# Nanobody design against an AlpA family regulator

The surface covered by this nanobody (VHH) comprises a target loop, the end of the helix before it, and one face of the C-terminal helix. The target is an AlpA family phage regulatory protein from Pandoraea. All structures and binding effects described here were calculated, not measured.

Target: MSYSTSRGVRPPQLPTPTLCHAPGAGGASSDSCPPVIDPILLLPEVLTIVRIGRTTLYKMIKEGTFPAPLHLSSRIRGWRMSSVKAFLDSLESAA

Starting nanobody: EVQLVESGGGVVQPGGSLRLSCVASRISSRINMIAWYRQTPGNQRDWLATIFAADIENYADSVKGRFTVSRDNAKNTVYLQMNSLRPEDTALYYCRDKINDYWGQGTLVTVSS

Computed backbone of the complex, before any changes:
């Protein structure tokens, strides 16, 4: 409980790291940081994340309440993670 | 308590353009998920477009490429830019806050040939 009991006596730990690839490199740097990947989520993953049924999800898509899927093939649909996140983020202001 | 007010409707010739506005009246309200609909007499309201957080946009196939939704958070306003208007676009246009389930009063768009 009191691992912070040493007020003012603890010296600072190591400085922030300087390189993106090394543990301990601290610069929230940017040019060499890992690229942001925006993966495609398939229907089972999306339903698990949003915690609703398939029929409800498709009704919401038709009503414009949920982002439309990408057509990966004639039979395969998916969503970018960023689109699902945008839906979830839209709900946050209601809480 | 949240009110949405549409404006920008009017009469326009085919091929013309109009920009509709949807202003949220409460200062503390966030316009995170706003959708546009239209309604012709005797029909249900048809969904047209939705704007989500981070300006993710979604469009009905019937208007994709002609209509664009956008948002100005500083003014608490969502816009619907309508281009290449046709007589079948004549309708009462509504915005709706999908989170709080509020509708505006509607603004009439007439495209007369």

Numbering runs sequentially along each chain, without an antibody scheme. Every substitution was made in the nanobody and compared with the current lead, initially the starting design.

## Round 1

Leucine was put in place of CDR3's Ile99, which packed against target Leu91 and Ala94. Predicted affinity decreased. No reliable pose emerged, so the advantage of isoleucine's branching could only be inferred.

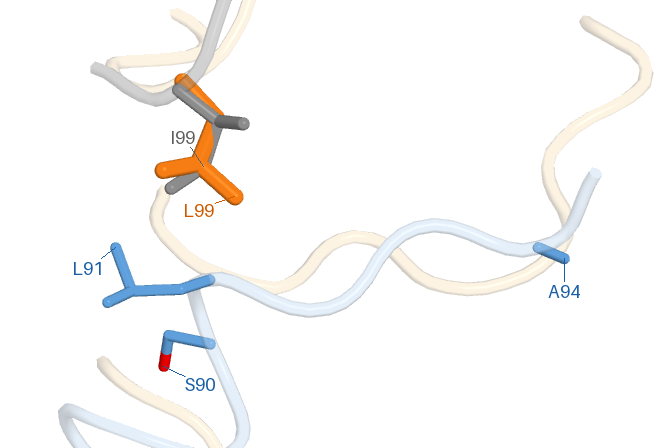
Leucine in place of Ile99 near target Leu91 and Ala94, with the old side chain gray, the new orange and target residues blue. In every panel, a dashed line is a polar contact in that particular model; the text goes by what most predictions agree on, which may be fewer bonds.

## Round 2

CDR2 received tyrosine in place of Phe52 and valine in place of Ile56. Phe52 had contacted target Thr65, Phe66, Pro67 and Phe87, and Ile56 target Ala86. Predicted binding was improved, and both were kept.

Tyr52 retained similar packing and hydrogen-bonded to the target backbone at Gly64 and Thr65, while Val56 touched Ser83 and Ala86. The nanobody's Asn58 gained a bond to the target's Ala68 backbone. Tyrosine's hydroxyl plausibly suited the loop, though the substitutions were not separated.

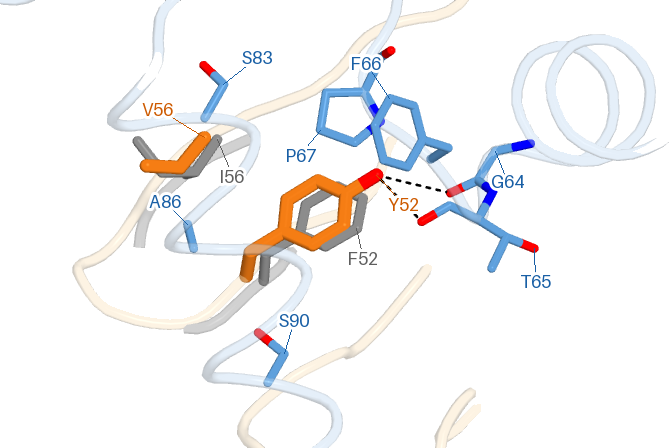
Tyrosine and valine in place of Phe52 and Ile56, beside target Thr65, Pro67 and Ala86.

## Round 3

Asparagine went in place of CDR1's Ser29, which grazed target Ala95. Predicted binding was essentially unchanged, and the current lead stayed. Asn29 made no lasting contact, suggesting a peripheral position.

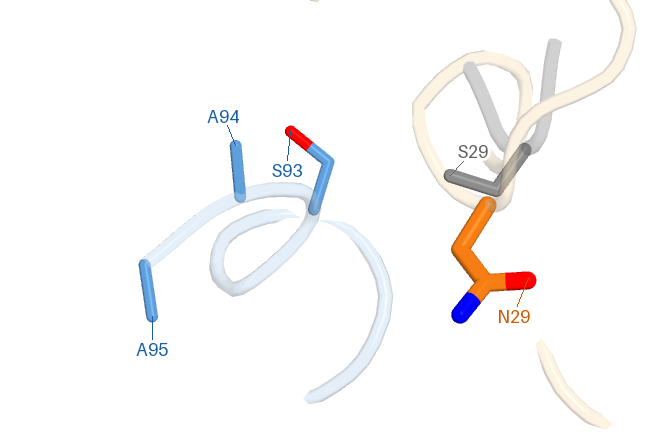
Asparagine in place of Ser29, with target Ser93, Ala94 and Ala95.

## Round 4

Serine was tried in place of CDR2's Asn58, which packed on target Pro67 and hydrogen-bonded to the Phe66 and Ala68 backbone. Predicted affinity increased, and serine was carried forward.

Ser58 kept only the Pro67 and Ala68 contacts, and the nanobody's Tyr52 lost its bond to target Gly64. These losses did not explain the gain; perhaps a small polar residue fitted the loop more comfortably.

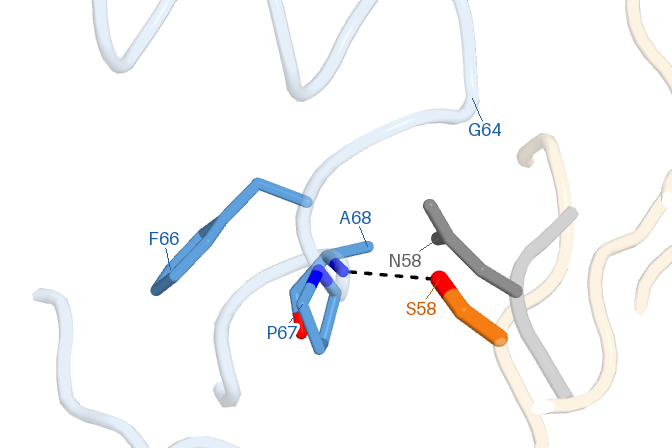
Serine in place of Asn58, beside target Phe66, Pro67 and Ala68.

## Round 5

This round combined leucine in place of Tyr52 with tyrosine in place of CDR3's Lys98. Tyr52 bridged the target's loop and C-terminal helix; Lys98 hydrogen-bonded to target Thr65 and the Glu63 backbone. Predicted binding was greatly reduced, with no dependable pose. Losing the bridging ring or crowding the loop could have been responsible.

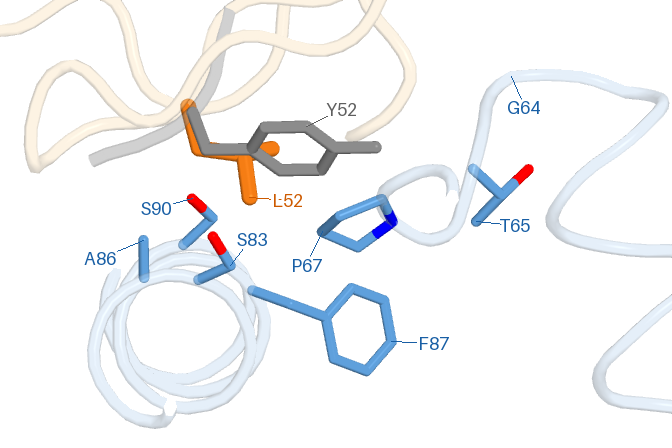
Leucine in place of Tyr52, overlaid on the earlier pose near target Pro67 and Phe87.

## Round 6

Serine was put in place of CDR1's Asn32, which bonded to target Ser90 and Ser93, and lysine in place of Tyr52, which packed on target Thr65, Pro67, Ala86 and Phe87. Predicted affinity decreased sharply, and placement became uncertain. A charge probably suited that largely nonpolar patch poorly, although serine may have contributed.

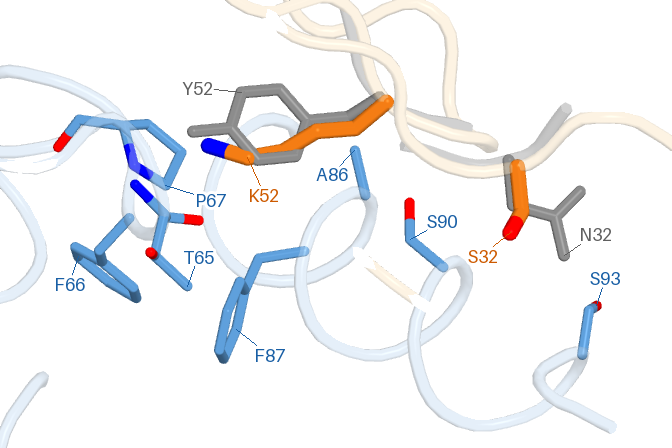
Serine and lysine in place of Asn32 and Tyr52, overlaid on the earlier pose near target Phe87, Ser90 and Ser93.

## Round 7

CDR3 received glutamine in place of Lys98, the partner of target Glu63 and Thr65, and tryptophan in place of Asn100, which brushed target Ala95. The pair was expected to hurt badly. Without a trustworthy pose, lost lysine bonds could not be distinguished from tryptophan's bulk as the cause.

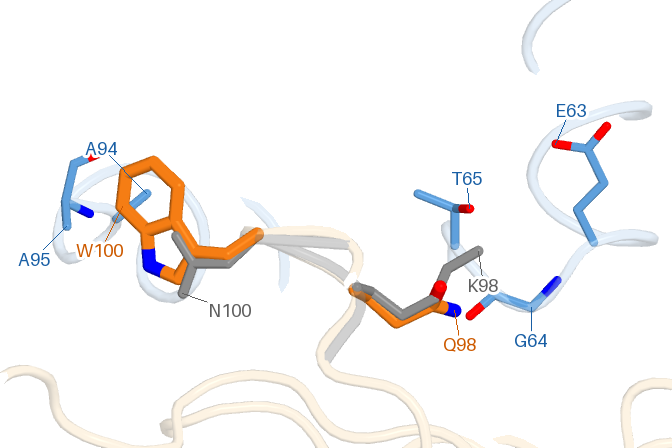
Glutamine and tryptophan in place of Lys98 and Asn100, overlaid on the earlier pose near target Thr65 and Ala95.

## Round 8

Leucine went in place of CDR1's Ile31, which had no stable target contact, and asparagine in place of Lys98, which bonded to target Glu63 and Thr65. Predicted binding was improved, making this the current lead.

Leu31 also lacked steady contacts. Asn98 packed on target Thr65 and hydrogen-bonded to the Gly64 backbone, possibly a good match for a short amide. Meanwhile, Tyr52 lost its bond to target Thr65, and Ile99 its packing on target Ala94.

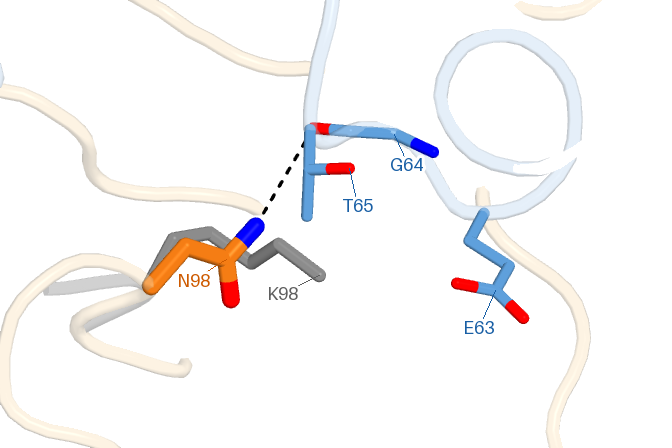
Asparagine in place of Lys98, beside target Glu63, Gly64 and Thr65.

## Round 9

Arginine was tried in place of Asn32, which touched target Ser90 and Ser93. Predicted affinity held roughly level, so asparagine remained. Arg32 added hydrogen bonds to the target backbone at Ser90 and Glu92 but lost the Ser93 packing, apparently an even trade.

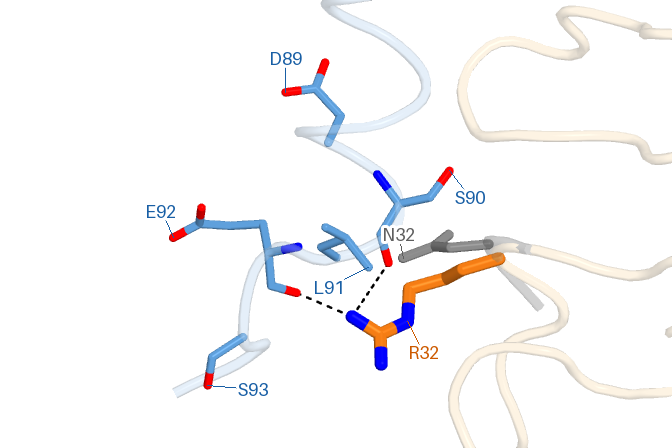
Arginine in place of Asn32, near target Ser90, Glu92 and Ser93.

## Round 10

Tyrosine was put in place of CDR1's Arg30, which bonded to the target's Ser93 backbone, and leucine in place of Tyr52, which spanned loop and helix and now bonded to the target's Phe66 backbone. Predicted binding was severely reduced, and no pose was convincing. Leu52, shared with round 5, was a suspect, though never tested alone.

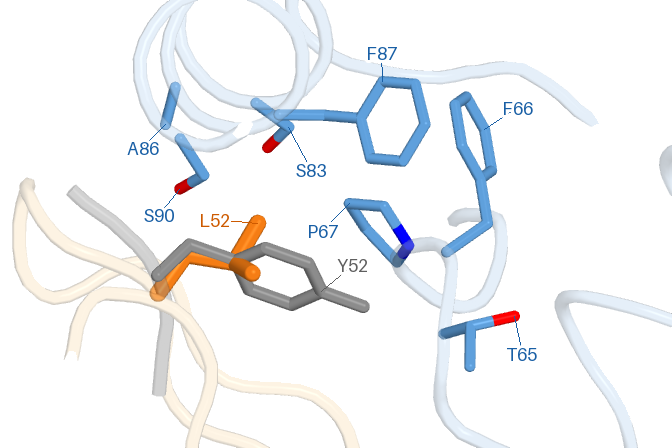
Leucine in place of Tyr52, near target Phe66, Pro67 and Phe87.

## Round 11

CDR2 received phenylalanine in place of Tyr52 and histidine in place of Ser58. These had hydrogen-bonded to the target backbone at Phe66 and Ala68, respectively. A large decrease in predicted affinity followed.

Phe52 preserved the packing but lost the bond. His58 bonded to both backbone sites and packed on target Pro67 and Ala68. Despite those contacts, histidine's size may have been costly, as may the missing tyrosine hydroxyl.

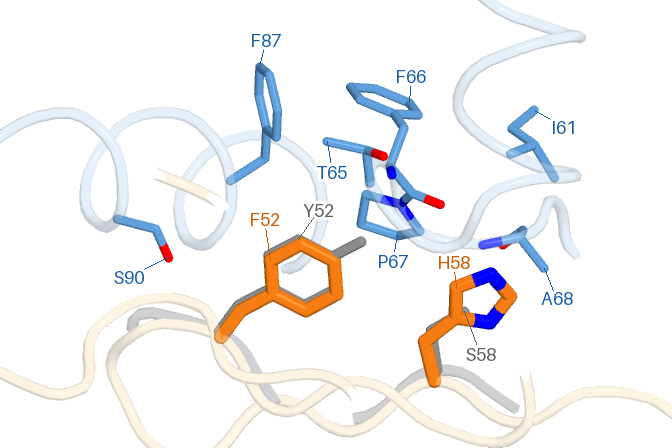
Phenylalanine and histidine in place of Tyr52 and Ser58, beside target Phe66, Pro67 and Ala68.

## Round 12

CDR2 took isoleucine in place of Thr50, asparagine in place of Ala53 and phenylalanine in place of Tyr59. Thr50 bonded to the target's Gly64 backbone, Ala53 sat against target Ala86, Asp89 and Ser90, and Tyr59 skimmed target Ala68.

Together they were expected to hurt substantially, and the complex could not be modelled reliably. Isoleucine lacked threonine's hydroxyl, and asparagine may have crowded the helix.

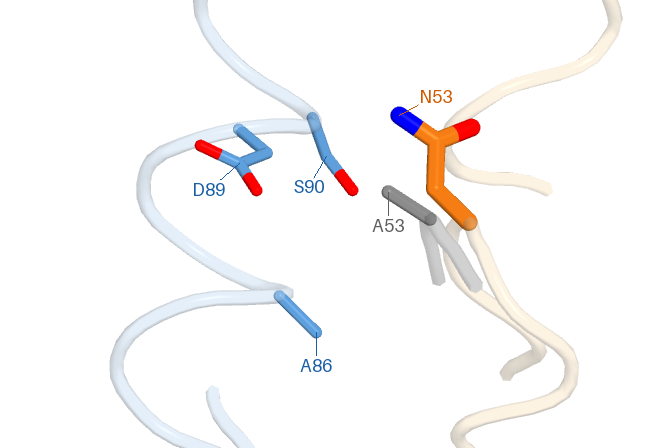
Asparagine in place of Ala53, overlaid on the earlier pose near target Ala86, Asp89 and Ser90.

## Round 13

Asparagine went in place of Thr50, the partner of target Gly64, and methionine in place of Ala53, which lay against the target's C-terminal helix. Predicted binding was much reduced, again without a settled pose. Both this round and round 12 enlarged both residues, suggesting limited room at one or both sites.

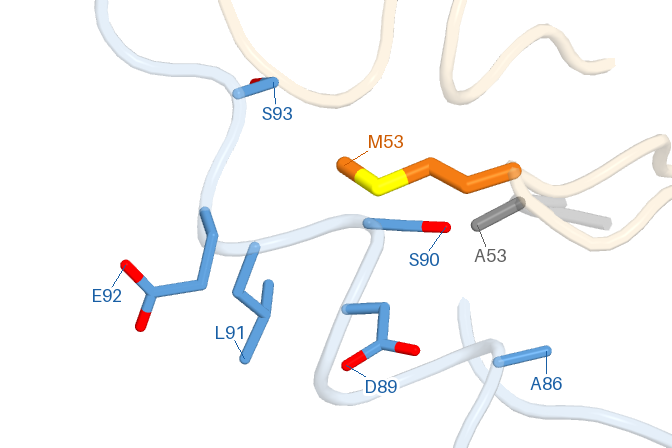
Methionine in place of Ala53, overlaid on the earlier pose near target Ala86, Asp89 and Ser90.

## Round 14

Lysine was put back in place of Asn98, which contacted target Gly64 and Thr65. Predicted affinity decreased, so asparagine stayed.

Lys98 recovered its bonds to target Glu63 and Thr65 but lacked the one to Gly64. This isolated substitution supported asparagine's part in round 8, perhaps because a shorter side chain loses less freedom on binding.

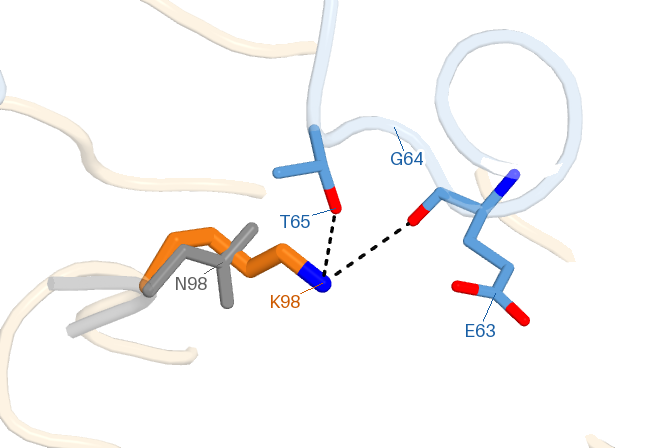
Lysine in place of Asn98, beside target Glu63, Gly64 and Thr65.

## Round 15

This round combined serine in place of Arg30, arginine in place of Asn100 and glycine in place of Asp101. Arg30 bonded to the target's Ser93 backbone; the two CDR3 residues had no steady contacts. The set was expected to help and was retained.

Only Arg100 reached the target, grazing Ala94. Ile99 shifted from target Leu91 to Ala94, Asn32 lost its backbone bond to target Ser90, and Tyr52 stopped packing on target Thr65. The contacts offered no clear explanation, and no single substitution could be credited.

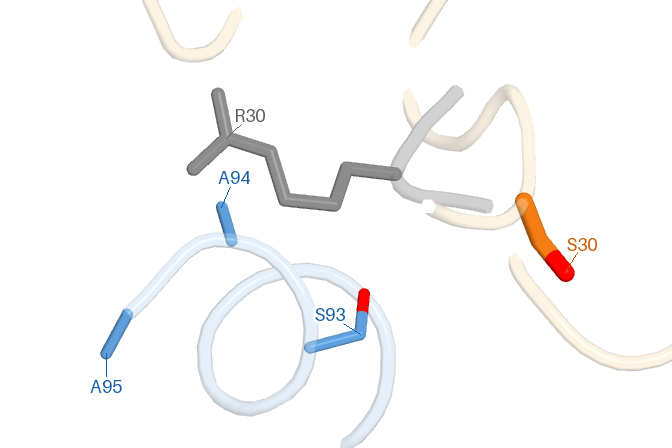
Serine in place of Arg30, with target Ser93, Ala94 and Ala95.

## Round 16

Arginine went in place of Asn32, glycine in place of Ser58 and aspartate in place of Asn98. Asn32 had contacted target Ser90 and Ser93, Ser58 target Pro67 and Ala68, and Asn98 target Gly64 and Thr65. Predicted affinity decreased steeply, leaving the pose unresolved.

Arg32 had been tolerated earlier, shifting suspicion to the others. Glycine lacked a hydroxyl, while aspartate could not donate a side-chain hydrogen bond and brought negative charge near target Glu63.

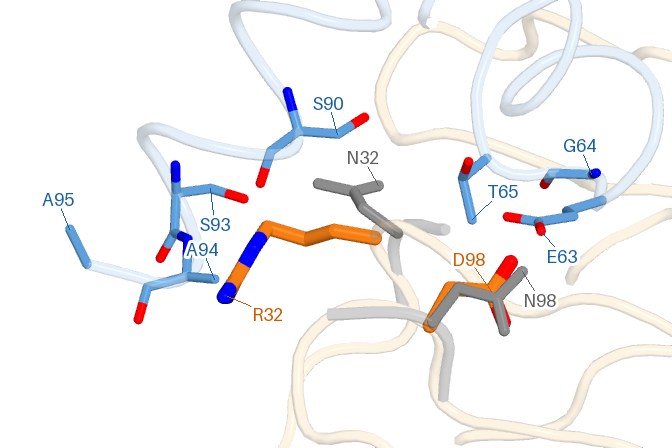
Arginine and aspartate in place of Asn32 and Asn98, overlaid on the earlier pose near target Gly64, Thr65 and Ser90.

## What this target favors

The round 15 design was best overall, with a confidently modelled interface and far stronger predicted binding than the start. It carried Ser30, Leu31, Tyr52, Val56, Ser58, Asn98, Arg100 and Gly101.

Final nanobody: EVQLVESGGGVVQPGGSLRLSCVASRISSSLNMIAWYRQTPGNQRDWLATIYAADVESYADSVKGRFTVSRDNAKNTVYLQMNSLRPEDTALYYCRDNIRGYWGQGTLVTVSS

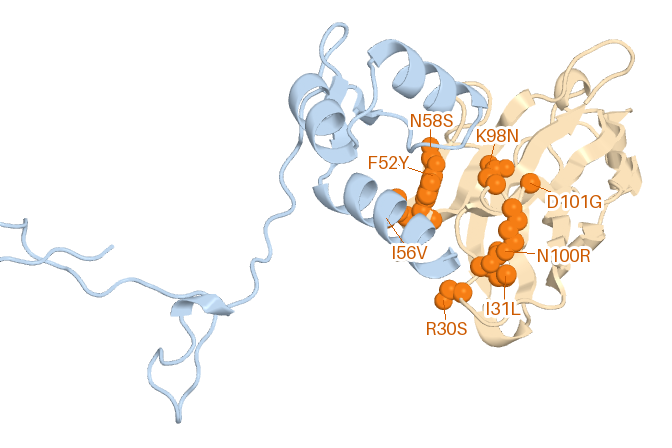
The final complex, with the target pale blue, the nanobody pale orange and substituted side chains as orange spheres.

Along the target's Gly64–Ala68 loop, the predictions favor compact, uncharged hydrogen-bonding residues: the nanobody's Thr50, Ser58 and Asn98. Between loop and helix they favor Tyr52, whose ring packs on target Pro67 and Phe87 while it also bonds to the loop backbone.

Against the target's C-terminal helix, they favor nonpolar Ala53, Val56 and Ile99, with polar Asn32 near target Ser90 and Ser93. The nanobody's Met33, Tyr37 and Trp47 also contact the target but were never varied.

The predictions argue against leucine at nanobody position 99 and lysine at 98. Less certainly, because those substitutions came in combinations, they discourage removing the ring at 52, enlarging 50, 53 or 58, and placing an acid at 98. Extra hydrogen bonds alone did not reliably improve predicted binding.